Mutations in a minibinder against a Rhizobiaceae DUF2190 family protein

The target is a DUF2190 family protein from Rhizobiaceae.

Target sequence: MIDYGGLLLAPLYDVYGVPAILTLDDIDATTADLTAIDKTAGVAVGDNIAVGTVEPGAVIRLSELIAAGLTRESLDGATITFSGNVWRVASHHPKPVPSGEAAGEIILILELQ

Starting binder sequence: SNRRMRAHFRRLREAFREFGLEHKLPELDRAFERFVREVARNPEEFLEAWEHFSDIVKELLRAA

Co-folded model of the target and the binder:
């Protein structure tokens, strides 16, 4: 099996990612350090009549959750902090991959706290 | 960060050699230089450029 996570994803996150702190919605407020791709900046197009044109988001790797002993379900109700802002994870979805690569990334839809 | 990305690319080139894909290195090199030019021209399109490069790499590895 080709290690696409090590050969392609890790370099991307090393160069383009930002340090982030995931805080779980559990009684202990468990935290995990990870690297996120910041997708909170967007381009508003025209008069914004195109509903849902830009939503703040981020992308993270499933491997970092697993390494922290977590799962995708751990993201339910969590917050993620990066670049000086605290974001609530409103939803999370596996990132589609056309090549059949092993599951790698999770898209987070964010709401600013 | 061009320097750091090139270091990662050198590791990718070495992986191609380990996979017996030295004959694909010219295509890999052209794809990476295209990625570098695309990012230099439009830094805000870094993720799209990297995804494009990654798809080419996956095709080169799969076609072997």
């Amino acid at each position: 099996m080709i290690d696409y996570g090590g050969l392609l994803l890790a370099p991307l996150y090393d160069v383009y990612g930002v340090p982030a702190i995931l805080t779980l919605d559990d009684i202990d407020a468990t935290t995990a350090d990870l690297t996120a791709i910041d997708k909170t900046a967007g381009v508003a197009v025209g008069d914004n009549i195109a509903v849902g044109t830009v939503e703040p988001g981020a992308v993270i790797r499933l491997s970092e959750l697993i390494a922290a002993g977590l799962t995708r379900e751990s993201l339910d109700g969590a917050t993620i902090t990066f670049s000086g802002n605290v974001w609530r994870v409103a939803s999370h979805h596996p990132k589609p991959v056309p090549s059949g690569e092993a599951a790698g990334e999770i898209i987070l839809i964010l709401e600013l706290q | 960060s061009n320097r750091r990305m090139r270091a990662h690319f050198r590791r990718l080139r070495e992986a191609f050699r380990e996979f017996g894909l030295e004959h694909k290195l010219p295509e890999l090199d052209r794809a990476f230089e295209r990625f570098v030019r695309e990012v230099a021209r439009n830094p805000e399109e870094f993720l799209e450029a990297w995804e494009h490069f990654s798809d080419i790499v996956k095709e080169l590895l799969r076609a072997a």

Every structure and outcome described here reflects how a computational model sees the interface, and none is a laboratory measurement.

Trial 1 introduces p.Leu61Tyr into helix 3 of the binder, and predicted affinity increases. The leucine lies against target Ile2 and Tyr4, whereas the tyrosine keeps only Ile2. An aromatic ring may suit the surface near the target's N-terminus, but the contacts alone do not explain the gain. This variant becomes the parent sequence, the design on which trials are built and against which they are judged.

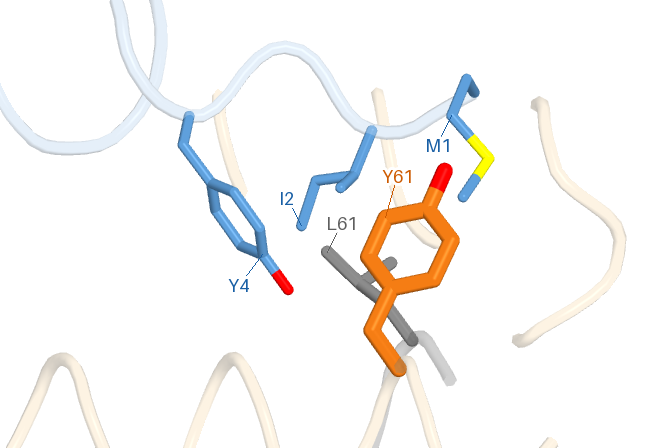
Binder mutation p.Leu61Tyr, with the old side chain in gray, the new one in orange, and target Met1, Ile2 and Tyr4 in blue. Here and below, any dashes link polar atoms that lie close in one sampled model; some don't hold up in repeat predictions, and the text doesn't count them.

Trial 2 makes p.Asp55Ala in helix 3, which is predicted to be harmless. Neither side chain has a stable contact with the target, so the carboxylate appears dispensable. Binder Ala15 loses target Leu7 and binder Ser54 loses target Leu8, without evident cost. The mutation is not carried forward.

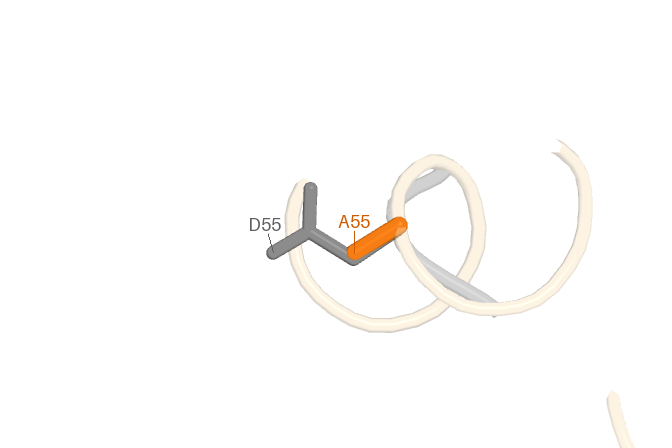
Binder mutation p.Asp55Ala, with no target residue near enough to be drawn.

Trial 3 combines p.Met5Phe/p.Phe46Met/p.Lys58Leu, and predicted affinity decreases sharply. In binder helix 1, Phe5 adds target Leu12 and Tyr16 to the methionine's contacts with Pro11 and Val15. In helix 3, Met46 keeps target Tyr16 but gives up Leu12 and Val15. Binder Leu58 meets target Tyr4 and Leu8 as the lysine did, while binder Trp50 loses Leu8. The new ring may fail to compensate for poorer packing along helix 3, and the parent sequence stands.

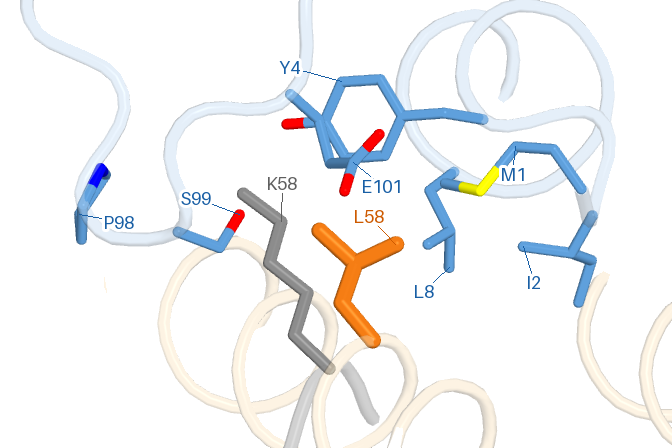
Binder mutation p.Lys58Leu among target residues including Tyr4, Leu8, Ser99 and Glu101.

In trial 4, p.His8Tyr/p.Leu12Val/p.Ser54Ala comes out far behind in the prediction. In the parent sequence, His8 rests on target Pro11 and hydrogen-bonds to target Asp14, binder Leu12 covers target Leu7, and binder Ser54 touches target Leu8. The variant cannot be placed reliably on the target, so its contacts are unknown, and it is discarded.

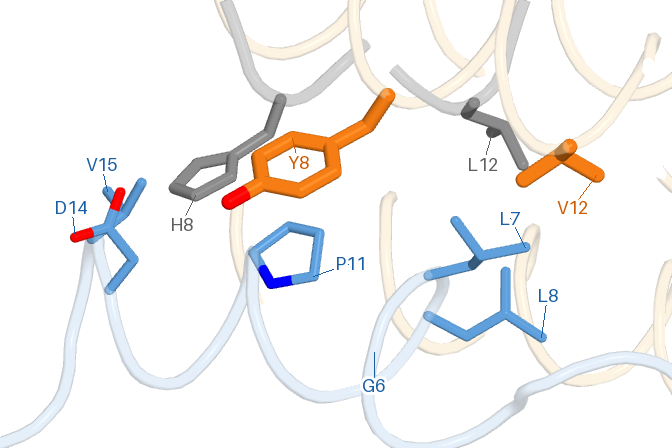
Binder mutations p.His8Tyr/p.Leu12Val near target Leu7, Leu8, Pro11 and Asp14.

Trial 5 tests p.His8Tyr/p.Phe19Met/p.Phe46Met, and the predicted effect is negative. Binder Tyr8 preserves the histidine's contacts, including the hydrogen bond to target Asp14, and adds target Val15. Binder position 19 shifts from target Met1 to Ile2. Binder Met46 again holds only target Tyr16, and binder Trp50 loses target Pro11. Reduced hydrophobic coverage may outweigh gains such as a salt bridge from binder Glu48 to target Lys39, although no mutation is isolated.

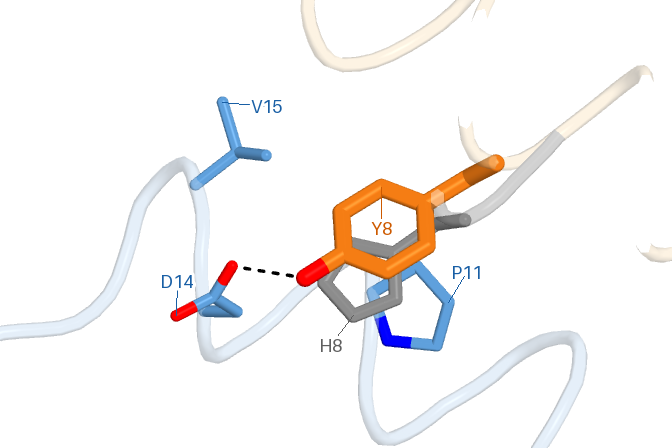
Binder mutation p.His8Tyr beside target Pro11, Asp14 and Val15.

With p.Leu12Phe/p.Lys58Ala/p.Arg62Ile in trial 6, predicted affinity decreases greatly. The mutations enlarge the side chain facing target Leu7 and remove the long lysine chain that lies along target Tyr4 and Leu8. Binder Arg62 has no lasting contact to lose. No dependable arrangement of the complex emerges, so crowding and lost packing are only possible explanations.

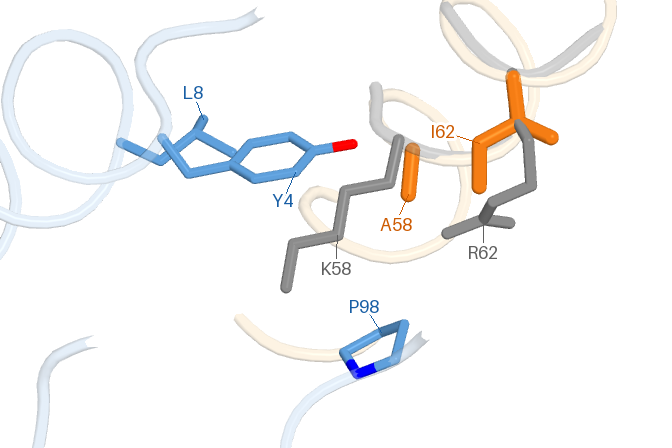
Binder mutations p.Lys58Ala/p.Arg62Ile, superimposed on the pose of the parent sequence, with target Tyr4, Leu8 and Pro98.

Trial 7, p.Leu12Tyr/p.Ala15Gly/p.Phe46Met, is predicted to be very harmful. Binder Leu12 and Ala15 both meet target Leu7 in the parent sequence, and binder Phe46 spans target Leu12, Val15 and Tyr16. Tyrosine adds bulk, glycine tends to destabilize helices, and methionine lacks a broad aromatic face. Any of these could contribute, but the variant's position is too uncertain to tell.

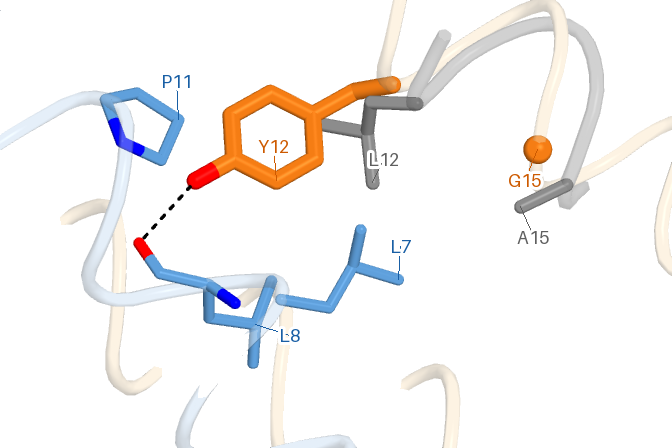
Binder mutations p.Leu12Tyr/p.Ala15Gly opposite target Leu7, Leu8 and Pro11.

Trial 8 introduces p.Met5Lys/p.Leu12Phe/p.Trp50Met, and the predicted effect is strongly negative. Binder Trp50 originally covers target Leu8, Pro11 and Leu12 and hydrogen-bonds to the backbone of Leu8, a bond that a methionine side chain cannot donate. The variant also puts a charge where binder Met5 meets target Pro11 and Val15, and a ring at the position facing target Leu7. It yields no trustworthy binding mode.

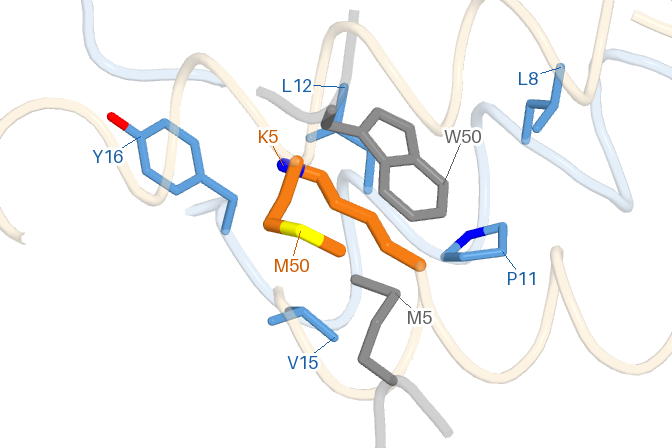
Binder mutations p.Met5Lys/p.Trp50Met, overlaid on the pose of the parent sequence, with target Leu8, Pro11, Leu12, Val15 and Tyr16.

Trial 9 makes p.Met5Asp alone, and predicted affinity decreases steeply. The methionine sits against target Pro11 and Val15, whereas the aspartate variant has no reliable placement. A short, charged side chain is costly to bury against nonpolar residues, so this site probably needs a hydrophobic partner. That reading also fits the lysine in trial 8.

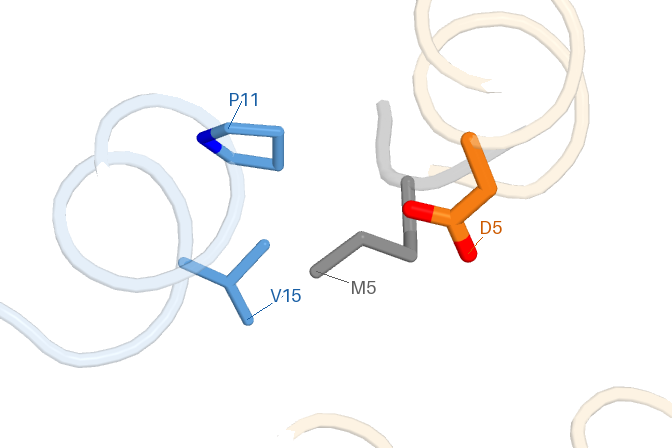
Binder mutation p.Met5Asp next to target Pro11 and Val15.

In trial 10, p.Leu47Met/p.Glu51Leu/p.Lys58Ala is predicted to be highly harmful. Binder Met47 retains target Leu12, Tyr16 and Ile37 and adds Lys39. Position 51 exchanges a glancing contact with target Lys95 for one with target Leu12, and binder Ala58 touches target Pro98 in place of Tyr4 and Leu8. Binder Phe46 also loses target Tyr16. Shortening the lysine is a plausible cause, shared with trial 6, but neither trial isolates it.

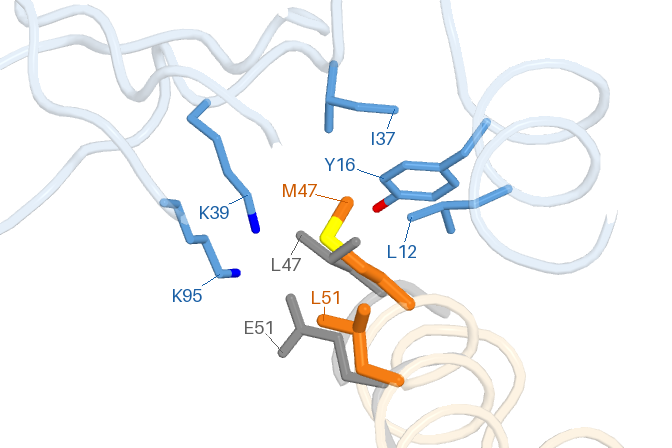
Binder mutations p.Leu47Met/p.Glu51Leu with target Leu12, Tyr16, Ile37, Lys39 and Lys95.

Trial 11 combines p.Glu44Gly/p.Glu51Asp/p.Asp55Ala and comes out ahead in the prediction. Where binder Glu51 only grazes target Lys95, the shorter Asp51 forms a salt bridge with it, despite lying near the similarly charged target Glu105. Binder Gly44, in a loop, and Ala55 now brush target Lys39 and Pro98, respectively. The packing also shifts: binder Met5 and Phe35 gain target Tyr16, binder Phe46 trades target Val15 for Ile37, and binder Leu47 leaves target Tyr16 and Ile37. The salt bridge may contribute, and p.Asp55Ala alone is neutral in trial 2, but the gain belongs to the set. All three mutations enter the new parent sequence.

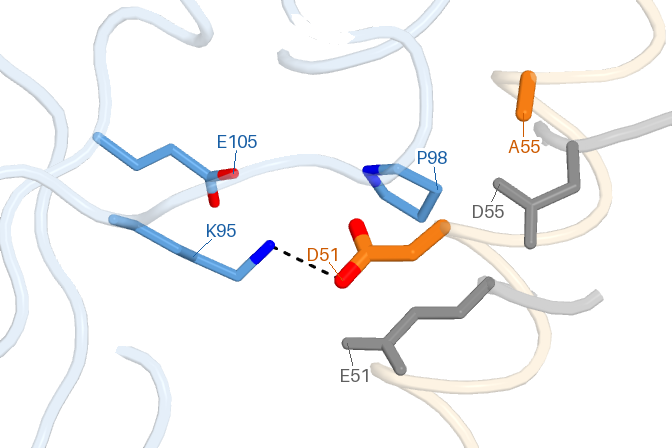
Binder mutations p.Glu51Asp/p.Asp55Ala near target Lys95, Pro98 and Glu105.

Trial 12 places p.His8Lys in helix 1, and predicted affinity decreases markedly. The lysine keeps target Pro11 but loses the histidine's packing and hydrogen bond with target Asp14, and binder Ala15 parts from target Leu7. No salt bridge appears in return, which suggests that side-chain shape and hydrogen-bond geometry matter more here than an opposite charge.

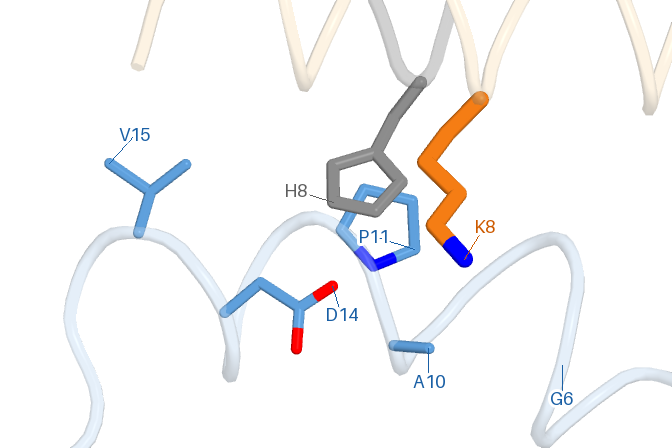
Binder mutation p.His8Lys among target residues including Pro11, Asp14 and Val15.

In trial 13, p.Ala7Gly/p.Arg10Ala/p.Ser54Ala leaves predicted affinity about the same. Binder positions 7 and 10 make no persistent contact before or after, and Ala54 settles against target Leu8, which the serine only skims. This tolerance hints that the loss in trial 4 stems from its other mutations, although the backgrounds differ. The parent sequence is retained.

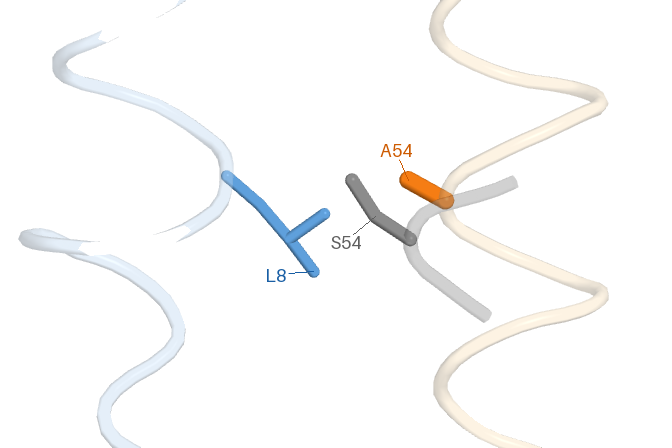
Binder mutation p.Ser54Ala beside target Leu8.

Trial 14 tests p.Ala15Met, and the predicted effect is neutral. The methionine meets target Leu7 just as the alanine does, finding no new partner for its extra length. The salt bridge between binder Lys58 and target Glu101 disappears, which suggests that it is not essential. The mutation is not adopted.

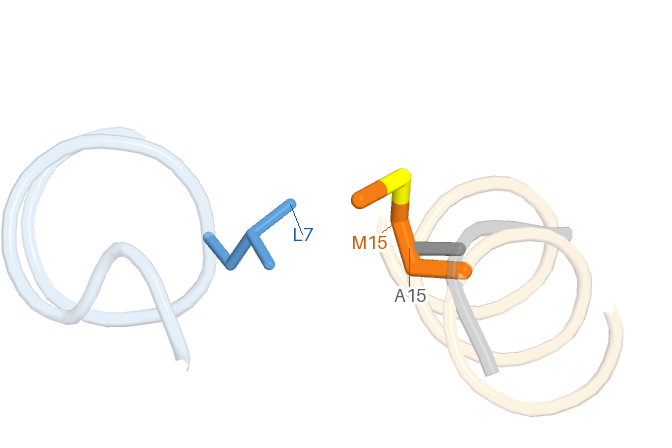
Binder mutation p.Ala15Met facing target Leu7.

Trial 15, p.His23Ser/p.Leu47Ile/p.Trp50Asn, comes out behind in the prediction. Binder position 23, in helix 2, has no regular contact in either form, while position 47 moves from target Leu12 and Lys95 to the strand residues Ile37 and Val59. Binder Asn50 keeps target Leu12 but loses both the packing and the backbone hydrogen bond at target Leu8. A small polar side chain probably covers this nonpolar helix face poorly, although the other mutations may contribute.

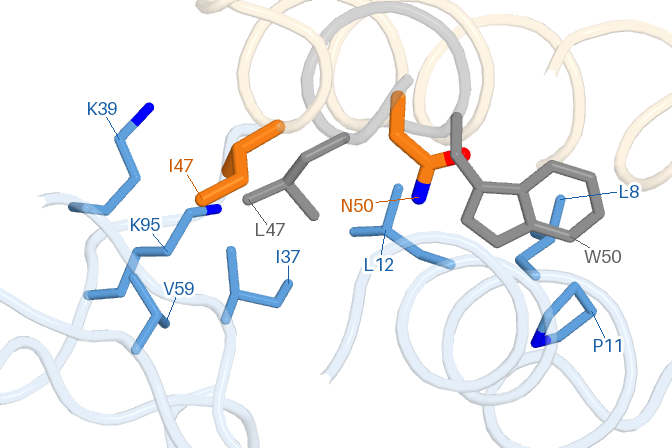
Binder mutations p.Leu47Ile/p.Trp50Asn with target residues including Leu8, Leu12, Ile37, Val59 and Lys95.

Trial 16 introduces p.His8Ser/p.Phe19Leu/p.Trp50Phe, and predicted affinity decreases. Binder Ser8 retains target Pro11 but no longer reaches Asp14, while binder Leu19 makes fuller contact with target Ile2. Binder Phe50 covers target Leu8, Leu9 and Leu12, yet lacks the indole nitrogen that bonds to the Leu8 backbone. The added nonpolar contacts apparently do not make up for the missing hydrogen bonds and for packing lost elsewhere, such as that of binder Phe35 with target Tyr16.

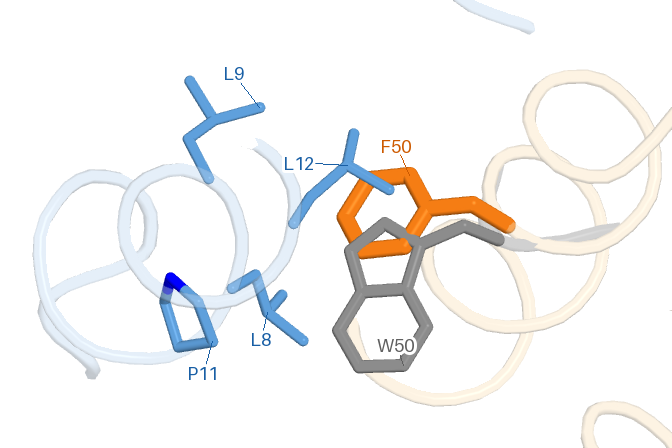
Binder mutation p.Trp50Phe against target Leu8, Leu9, Pro11 and Leu12.

In trial 17, p.Leu12Phe on its own is predicted to be severely harmful. The ring keeps the leucine's contact with target Leu7 and adds target Leu8, but binder Leu47 loses target Leu12. The extra bulk may disturb how the binder's helices sit on the target. Since the combinations carrying valine or tyrosine here also fare poorly, the site may favor the particular size and shape of leucine.

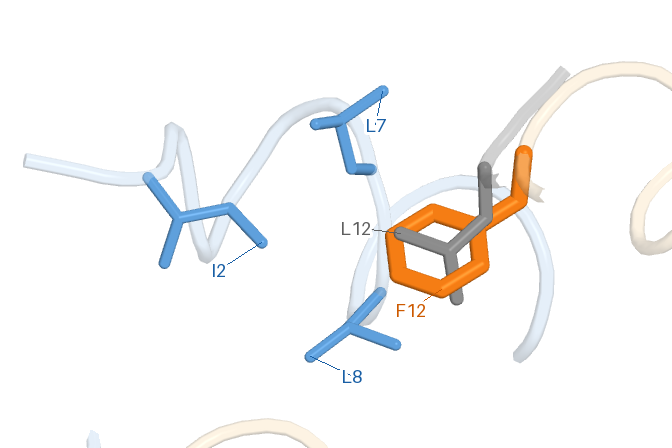
Binder mutation p.Leu12Phe near target Ile2, Leu7 and Leu8.

For p.Phe46Trp/p.Asp51Glu/p.Tyr61Gln in trial 18, the predicted effect is large and negative. The new side chains keep the main target partners of the old ones: Leu12, Tyr16 and Ile37 for binder Trp46, the Lys95 salt bridge for binder Glu51, and Met1 and Ile2 for binder Gln61. Elsewhere, target Leu8 loses its hydrogen bond from binder Trp50 and its contact with binder Phe53. The cost may therefore be indirect, and it cannot be assigned to one mutation.

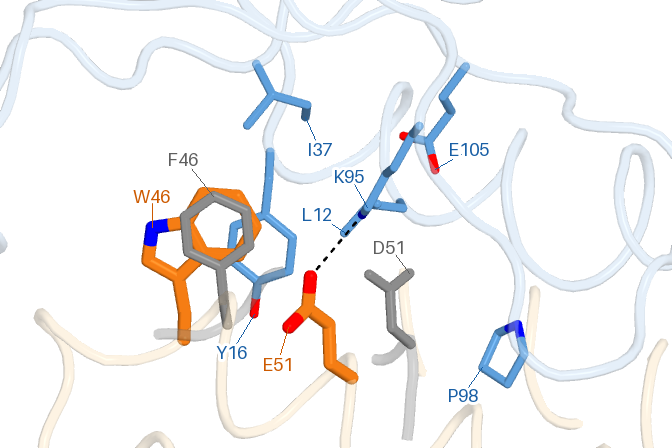
Binder mutations p.Phe46Trp/p.Asp51Glu with target residues including Leu12, Tyr16, Ile37 and Lys95.

Trial 19 makes p.Phe53Ile in helix 3, and predicted affinity decreases sharply. The phenylalanine lies against target Leu8, whereas the isoleucine variant finds no well-defined position on the target. The smaller, β-branched side chain may weaken that contact or the packing between the binder's own helices. The parent sequence is unchanged.

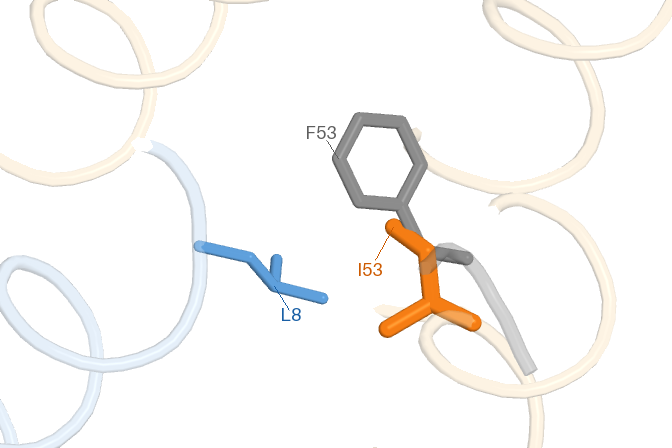
Binder mutation p.Phe53Ile next to target Leu8.

The best design overall is that of trial 11, which carries p.Glu44Gly/p.Glu51Asp/p.Asp55Ala/p.Leu61Tyr. It comes out far ahead of the starting binder in the prediction, and its interface is modelled with confidence.

Final binder sequence: SNRRMRAHFRRLREAFREFGLEHKLPELDRAFERFVREVARNPGEFLEAWDHFSAIVKELYRAA

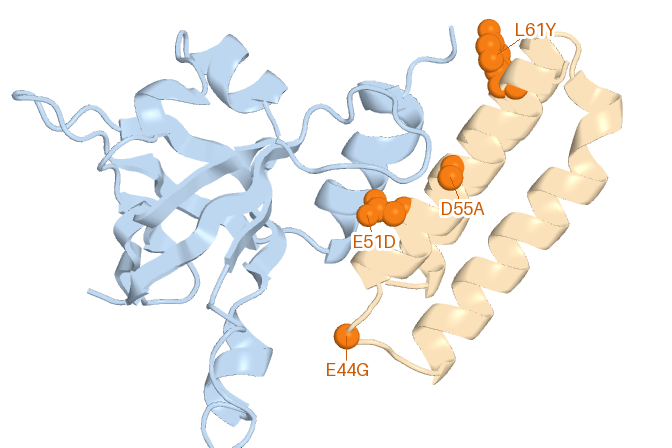
The whole final complex, with the target in pale blue, the binder in pale orange, and the side chains that differ from the start as orange spheres.

The predictions favor a binder whose helices 1 and 3 cover the hydrophobic helical surface formed by target Leu7, Leu8, Pro11, Leu12, Val15 and Tyr16. Single mutations give the clearest support for a nonpolar methionine at binder position 5, a histidine at 8 that hydrogen-bonds to target Asp14, a leucine at 12, a phenylalanine at 53, and a tyrosine at 61 by the target's N-terminus. Combined mutations point, less firmly, to phenylalanine at 46, leucine at 47, tryptophan at 50 with its bond to the target Leu8 backbone, and the long lysine at 58 against target Tyr4. Binder Asp51, paired with target Lys95, is favored together with Gly44 and Ala55.

Binder positions 7, 10, 15, 54 and 55 tolerate at least some substitution. The predictions disfavor a charge at 5, lysine at 8, an aromatic ring at 12 and isoleucine at 53, as well as the combinations that replace Phe46, Trp50 or Lys58. Extra contacts at a mutated position do not ensure higher predicted affinity, particularly when packing or hydrogen bonds are lost elsewhere in the interface.